# Side-chain swaps in a minibinder against ThuA

The target was the trehalose utilization protein ThuA from a Poribacteria bacterium.

Target sequence: MEGNNDIQVIAWSEFTEPESVYPTGIHGCLADHLNSCQGVTASVSSIEDPDQGVSEEQLESADVLIWFGHVKHGDVADTSVERIVKYVKENGLGFLGLHSTHFARPFKALMETECSFRAYVENGTKGDIKVVAPDHPIAAGVSDFTIPRVEWYGEPYAVPKAETVVLAGVYDNYTELTRDGLAWTVENGRVFYLRPGHETFPIYHMPEVKKIVENAVRWLAKAT

Starting binder sequence: EIRTLKELIEFLEESDDDDNEEYIDIVRNFDVGSVGEIDFGDFEILVYFLDEDRVIVQIFEDRR

Co-folded model of the target and the binder:
Amino acid sequence: MEGNNDIQVIAWSEFTEPESVYPTGIHGCLADHLNSCQGVTASVSSIEDPDQGVSEEQLESADVLIWFGHVKHGDVADTSVERIVKYVKENGLGFLGLHSTHFARPFKALMETECSFRAYVENGTKGDIKVVAPDHPIAAGVSDFTIPRVEWYGEPYAVPKAETVVLAGVYDNYTELTRDGLAWTVENGRVFYLRPGHETFPIYHMPEVKKIVENAVRWLAKAT
Amino acid sequence: EIRTLKELIEFLEESDDDDNEEYIDIVRNFDVGSVGEIDFGDFEILVYFLDEDRVIVQIFEDRR
């Protein structure tokens, strides 16, 4: 019996990340960390699971769904998208979109926009992550930090205006500025997008990123 | 195009926004190396303060 009053998290991934960087997937990496956090219980699921890892039973029991999509966006079924959107809008399920999830069908359906970026540099660059909203719960205990190598996405990012820009990134010899942590409320549910990432870079192993994810989970679950 | 703190202040001074003095005060109290955000009229503005004189600015039209 898992903790009854714990925040219940489902960490979802396509599970196509290279084993050399993420032996249990990005979702496994994050779930392991979250399970070490007081008051949080996390499980993993993936697109290959029954109901593509987002069954009615799973979503009804969850407070937060973490989503990492990359190359299988088109494989996510209409019924999976509709279920996620329903649970977010009606039941208040929190949704955390990671990096390439900007093109994920559930995220685009929640945002009701194209969610495109102007440009990208996949080989990665150094990124300086800046706290924009230090009083927002997602920023609790978070200071500015540097990611040595991270995929860059360039503005403008085609999403609705965020309720809060929590994080920004400064890139490419200080010539580019991007929104790197964006928070919304979509009807009854909270949504956060964390832009820094890439399936081949060990960014989600960084303590600073794990802290942001833990804080995001708590905010998305309406515990903060 | 805005590349300096002086140019950013001039941009804010030229606006019809009732809160422009508040935003000017905010930008004058910047910390070098920080990022600030301003909801300014129909715009969302992000500013990175490179040094005492230079900024990087991203301006987004406020669409809902």

All structures and binding outcomes here were predicted by a model, and experiments might show something different.

Round 1. The swaps E37Q, in the binder's first strand, and L50F, in a loop, together ranked worse than the starting sequence, which remained the working design. E37 had only grazed the target's V132, whereas the uncharged glutamine packed against it. L50 had brushed the target's Y174, but the phenylalanine found no lasting partner. Elsewhere, binder residues G41 and D62 gained hydrogen bonds to the target's K161. These mostly added contacts did not explain the decline.

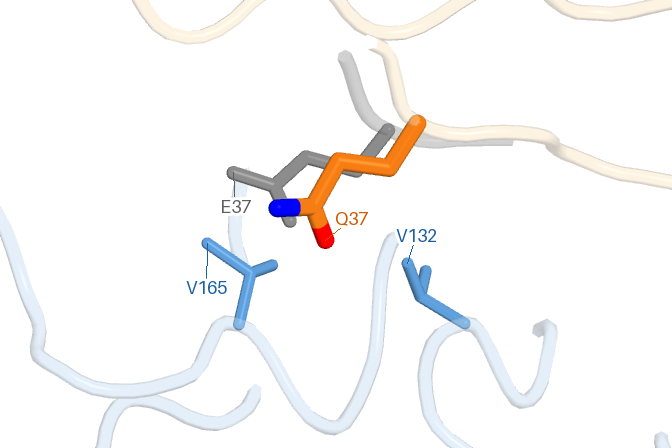
E37Q near target residues V132 and V165, with the old side chain in gray, the new one in orange and the target's residues in blue. These views use one predicted model apiece and draw its polar contacts as dashes; the description keeps to bonds found in a majority of the models.

Round 2. F30A, a single swap in a binder loop, gave a far poorer predicted binder and was dropped. F30 had made no stable contact with the target, yet with alanine there the model could not place the binder with confidence. The ring may have supported the binder's own structure in this sequence, but no interface contact accounted for the result.

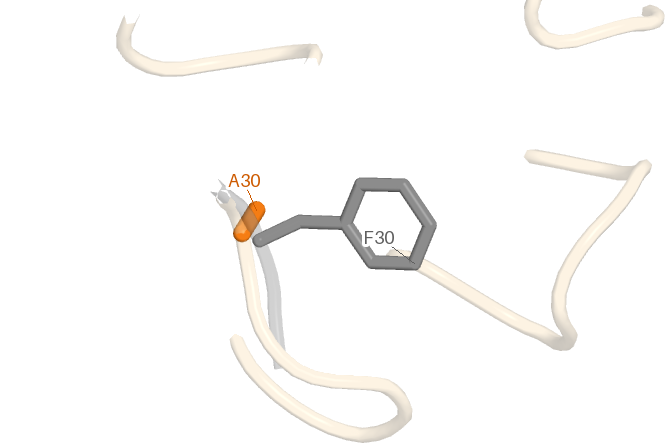
F30A, with the variant laid onto the earlier design's pose and no target residue near enough to draw.

Round 3. Combining F30A with E37F, Y48L and D62Y produced a variant that ranked better and became the working design. In the first strand, F37 packed against the target's V165, where glutamate had only skimmed V132. In the second strand, L48 kept the tyrosine's contacts with the target's V170 and L177, nonpolar side chains well suited to leucine. Loop residue Y62 lay against the target's K161, as aspartate had, and its longer side chain also reached R179 with a hydrogen bond. Binder E44 additionally settled against K161, and binder I56 against L177.

A30 still had no lasting contact with the target. No single swap could take the credit, but the round showed that a change that was harmful alone could be carried within a favorable combination.

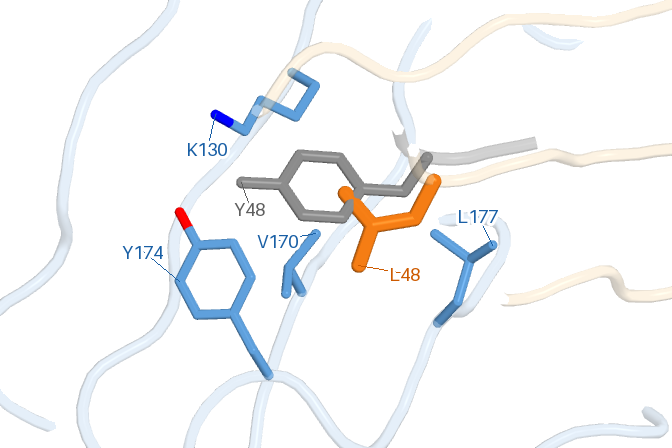
Y48L among target residues K130, V170, Y174 and L177.

Round 4. With V35W, E44R, L46I and I56F, spread over three strands, the binder was inferior by the score, and the swaps were discarded. V35 had rested on the target's K130, V132 and L177. Tryptophan instead met E155 and E176 and hydrogen-bonded to the backbone of E155, with the binder in a different pose. R44 lost the contact with the target's K161, and I46 kept only L177 from the leucine's patch of A168, L177 and T178. Position 56 went from touching the target's T175 and L177 to covering K130, V132, A168, V170 and L177, including the surface V35 had occupied. The larger rings may not have fitted the earlier arrangement.

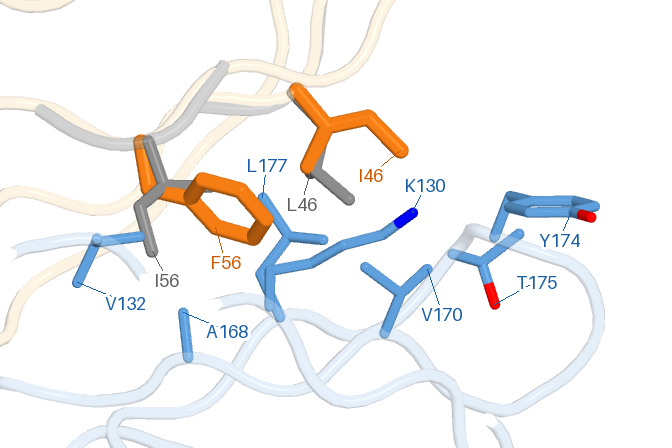
I56F and L46I, with the old binder laid onto the new pose, near target residues including K130, V132, A168, V170 and L177.

Round 5. F37L, E44Y, L46P and F60V made the design far less likely to bind, by the model, and none was kept. The pose changed here too. Positions 37 and 44 lost their respective target partners, V165 and K161. P46 barely reached the target's L177, and V60 only grazed Y174, whereas F60, in the third strand, had lain against E155 and R179. Proline lacks the backbone NH used in strand pairing, so it was a plausible cause, although its effect was not isolated.

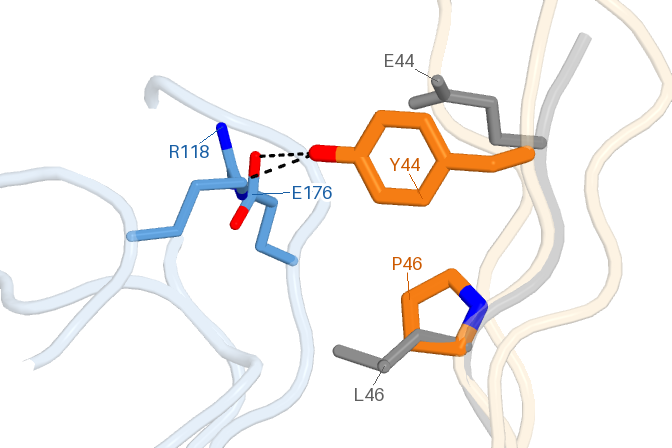
L46P and E44Y with target residues R118 and E176, the old binder superimposed on the new pose.

Round 6. On its own, L46H in the second strand ranked far worse than the working design and was set aside. Leucine had packed against the target's A168, L177 and T178, and with histidine no reliable pose emerged. That patch offered mostly small or branched hydrocarbon groups, probably a poor setting for a flat, polar ring that needs hydrogen-bond partners.

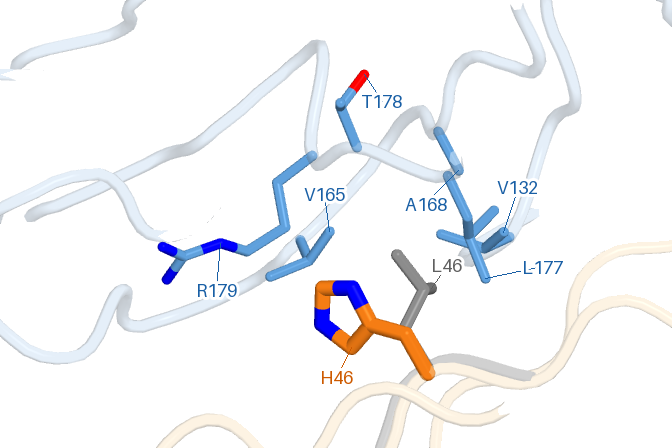
L46H, laid onto the earlier design's pose, among target residues V132, V165, A168, L177, T178 and R179.

Round 7. The pair L46V and Y62I was far inferior by the score, leaving the working design unchanged. The model could not settle on a bound arrangement. Valine is nonpolar but shorter than leucine, so it may have fallen short of the target's A168, L177 and T178. Isoleucine's side chain could not supply the hydrogen bond that Y62 had made to the target's R179. Either change, or both, could have been responsible.

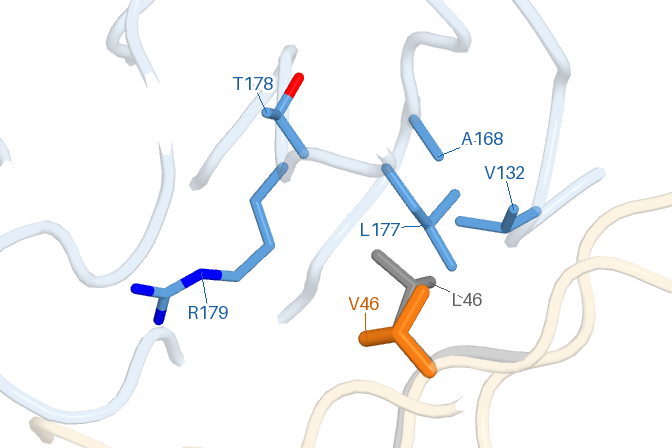
L46V, placed in the earlier design's pose, with target residues V132, A168, L177, T178 and R179.

Round 8. V35F, in the first strand, yielded a much poorer predicted binder, so valine stayed. Phenylalanine retained the contacts with the target's K130, V132 and L177 and added A168 and V170. However, binder Q58 lost its hydrogen bond to the backbone of L177. Taken with the tryptophan in round 4, this suggested that a large ring at position 35 disturbed how the neighboring strands sat on the target. Touching more residues did not amount to a better fit.

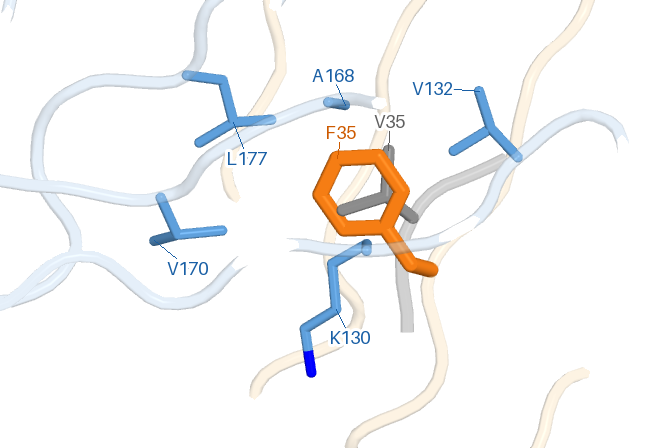
V35F with target residues K130, V132, A168, V170 and L177.

Round 9. After the charge reversal E44K in the second strand, the model judged the binder far less likely to bind, and the swap was rejected. E44 had lain against the target's K161, and the lysine variant had no dependable pose. With the target's R179 also nearby, repulsion between positive charges was a likely explanation. It also fitted the loss of the K161 contact by arginine in round 4.

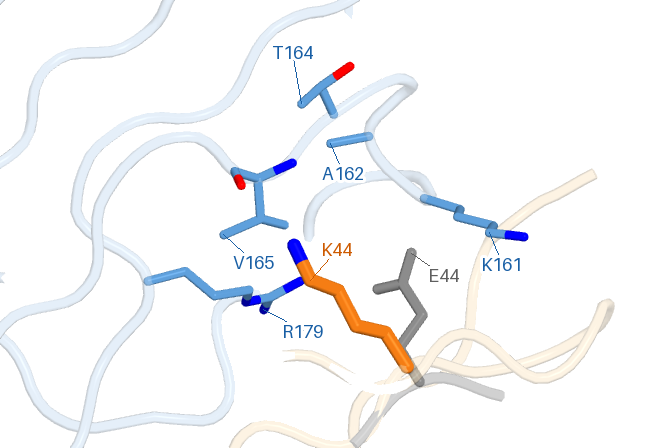
E44K, overlaid on the earlier design's pose, near target residues K161, A162, T164, V165 and R179.

Round 10. G33K, F37I, G41S and V47L together probably ranked worse and were not carried forward. K33 preserved the glycine's backbone hydrogen bond to the target's K130 and added packing against Y174. I37 touched the target's V132 as well as V165, while L47, like valine before it, only brushed L177. In the loop, S41 lost the backbone hydrogen bond that glycine had made to the target's K161. Binder E44 also ceased to pack against K161, and I56 against L177. Glycine allows backbone angles that serine disfavors, so a shifted loop might have offset the new contacts.

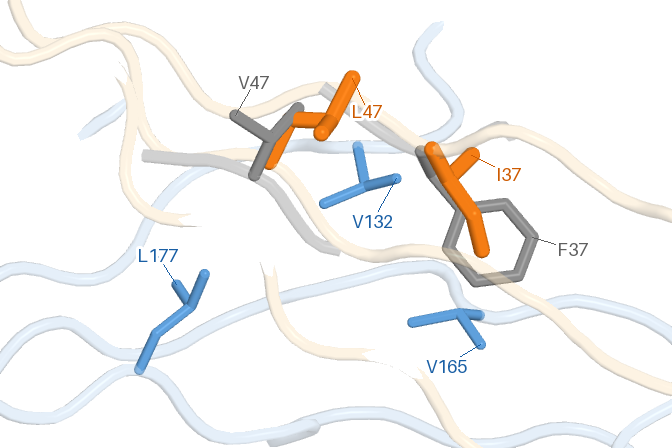
F37I and V47L with target residues V132, V165 and L177.

Round 11. Pairing E44K with F60L gave a far poorer predicted binder, and the working design stood. E44 had contacted the target's K161, and F60 its E155 and R179, but the variant could not be placed reliably. Because E44K alone had already done comparable harm, this round said little about leucine at position 60, except that it did not rescue the charge reversal.

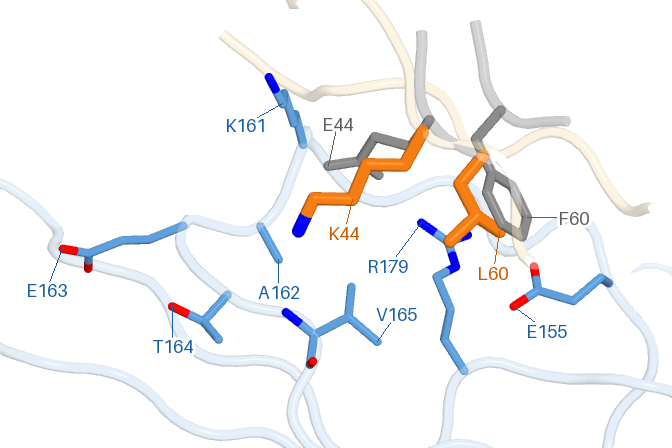
F60L and E44K, laid onto the earlier design's pose, near target residues including E155, K161 and R179.

Round 12. The variant carrying D39Y and L48M ranked far worse and was dropped. D39, in the first strand, had formed a salt bridge with the target's K161. Tyrosine still lay against that lysine but offered no complementary charge. M48 kept the target's V170 and L177 and extended to K130 and Y174, while binder Q58 lost its hydrogen bond to the L177 backbone. Losing the salt bridge was a plausible cost, though it could not be separated from the effect of the methionine.

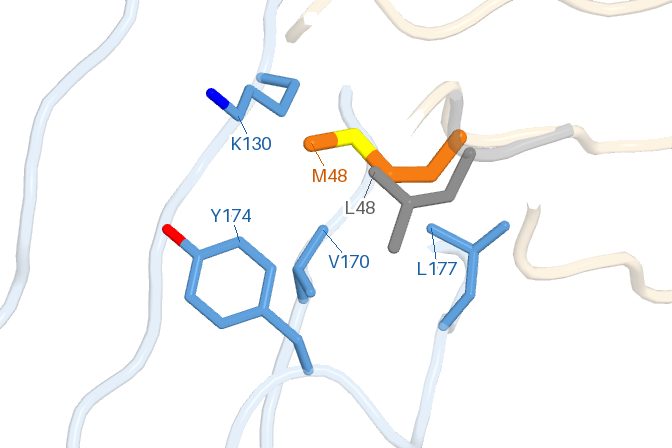
L48M among target residues K130, V170, Y174 and L177.

Round 13. F37E, which restored the starting residue, ranked about the same, and the working design kept F37. Glutamate gave up the packing against the target's V165 and only skimmed V132. Binder L46 picked up V132, while E44 lost its contact with the target's K161. The ring at position 37 therefore seemed dispensable, which suggested that the gain in round 3 had owed more to the other swaps.

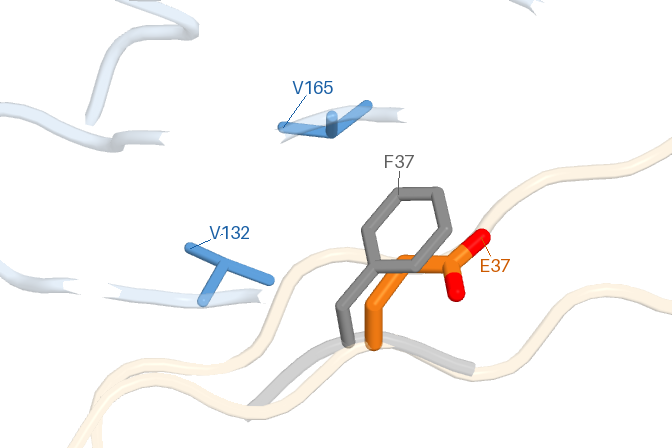
F37E beside target residues V132 and V165.

Round 14. F60I, in the third strand, was superior by the score and entered the working design. Isoleucine packed against the same target residues as phenylalanine had, E155 and R179. Binder L46 now reached R179 too, although I56 lost its packing against the target's T175 and Q58 its hydrogen bond to the L177 backbone. The smaller, beta-branched side chain may have suited the strand and left room around R179. The result also showed that the Q58 hydrogen bond was not essential, so its loss was unlikely to be the whole explanation for rounds 8 and 12.

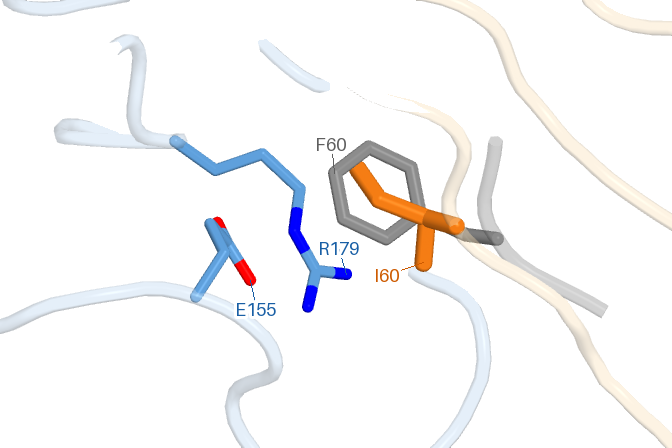
F60I beside target residues E155 and R179.

Round 15. F43L in the second strand and I56V in the third made the design more likely to bind, by the model, and both were kept. Neither residue at position 43 had a persistent target contact, so any effect there was presumably indirect. I56 had by then been only grazing the target's Y174, T175 and L177, whereas the shorter valine packed against T175 and L177. Trimming the side chain may have let the strand sit closer, but the two swaps were not tested separately.

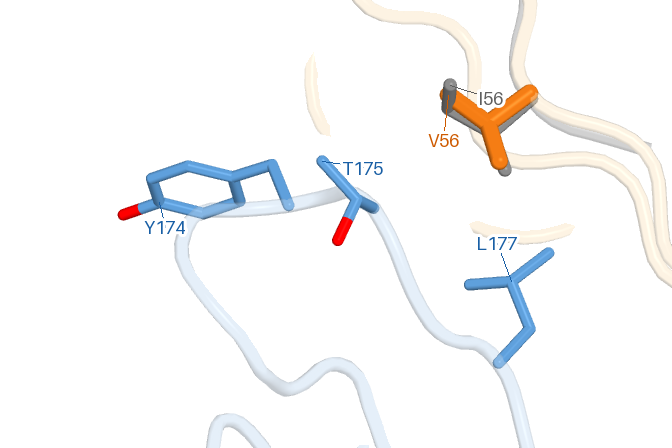
I56V with target residues Y174, T175 and L177.

The working design after round 15 was the best overall. It carried F30A, E37F, F43L, Y48L, I56V, F60I and D62Y, ranked far better than the start, and had a confidently predicted interface.

Final binder sequence: EIRTLKELIEFLEESDDDDNEEYIDIVRNADVGSVGFIDFGDLEILVLFLDEDRVVVQIIEYRR

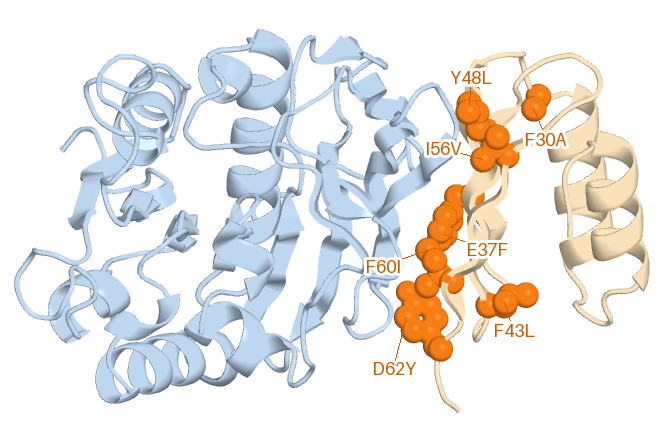
The final complex, with the target in pale blue, the binder in pale orange and the side chains that differ from the start as orange spheres.

The predictions favored a three-stranded binder face that laid modestly sized aliphatic side chains over the target's surface around L177. Binder L46 covered A168, L177, T178 and R179, and every variant that replaced it ranked lower, although only histidine was tested alone. Around it, V35 met the target's K130 and V132, L48 met V170, Y174 and L177, V56 met T175 and L177, and I60 met R179. Binder Q58 added packing against E155 and L177, and the backbone of G33 hydrogen-bonded to K130. Position 37 was more permissive, accepting either phenylalanine or glutamate.

Near the target's positively charged K161 and R179, the predictions favored acidic and hydrogen-bonding partners. Binder D39 formed a salt bridge with K161, E44 formed one with R179, and Y62 lay against K161 while hydrogen-bonding to R179. The clearest things to avoid were a positive charge at position 44, a bulky ring at 35 and a polar ring at 46, with less direct evidence against proline at 46 and against removing the acid at 39. Overall, the model preferred compact nonpolar side chains flanked by complementary charges to larger ones that simply touched more of the target.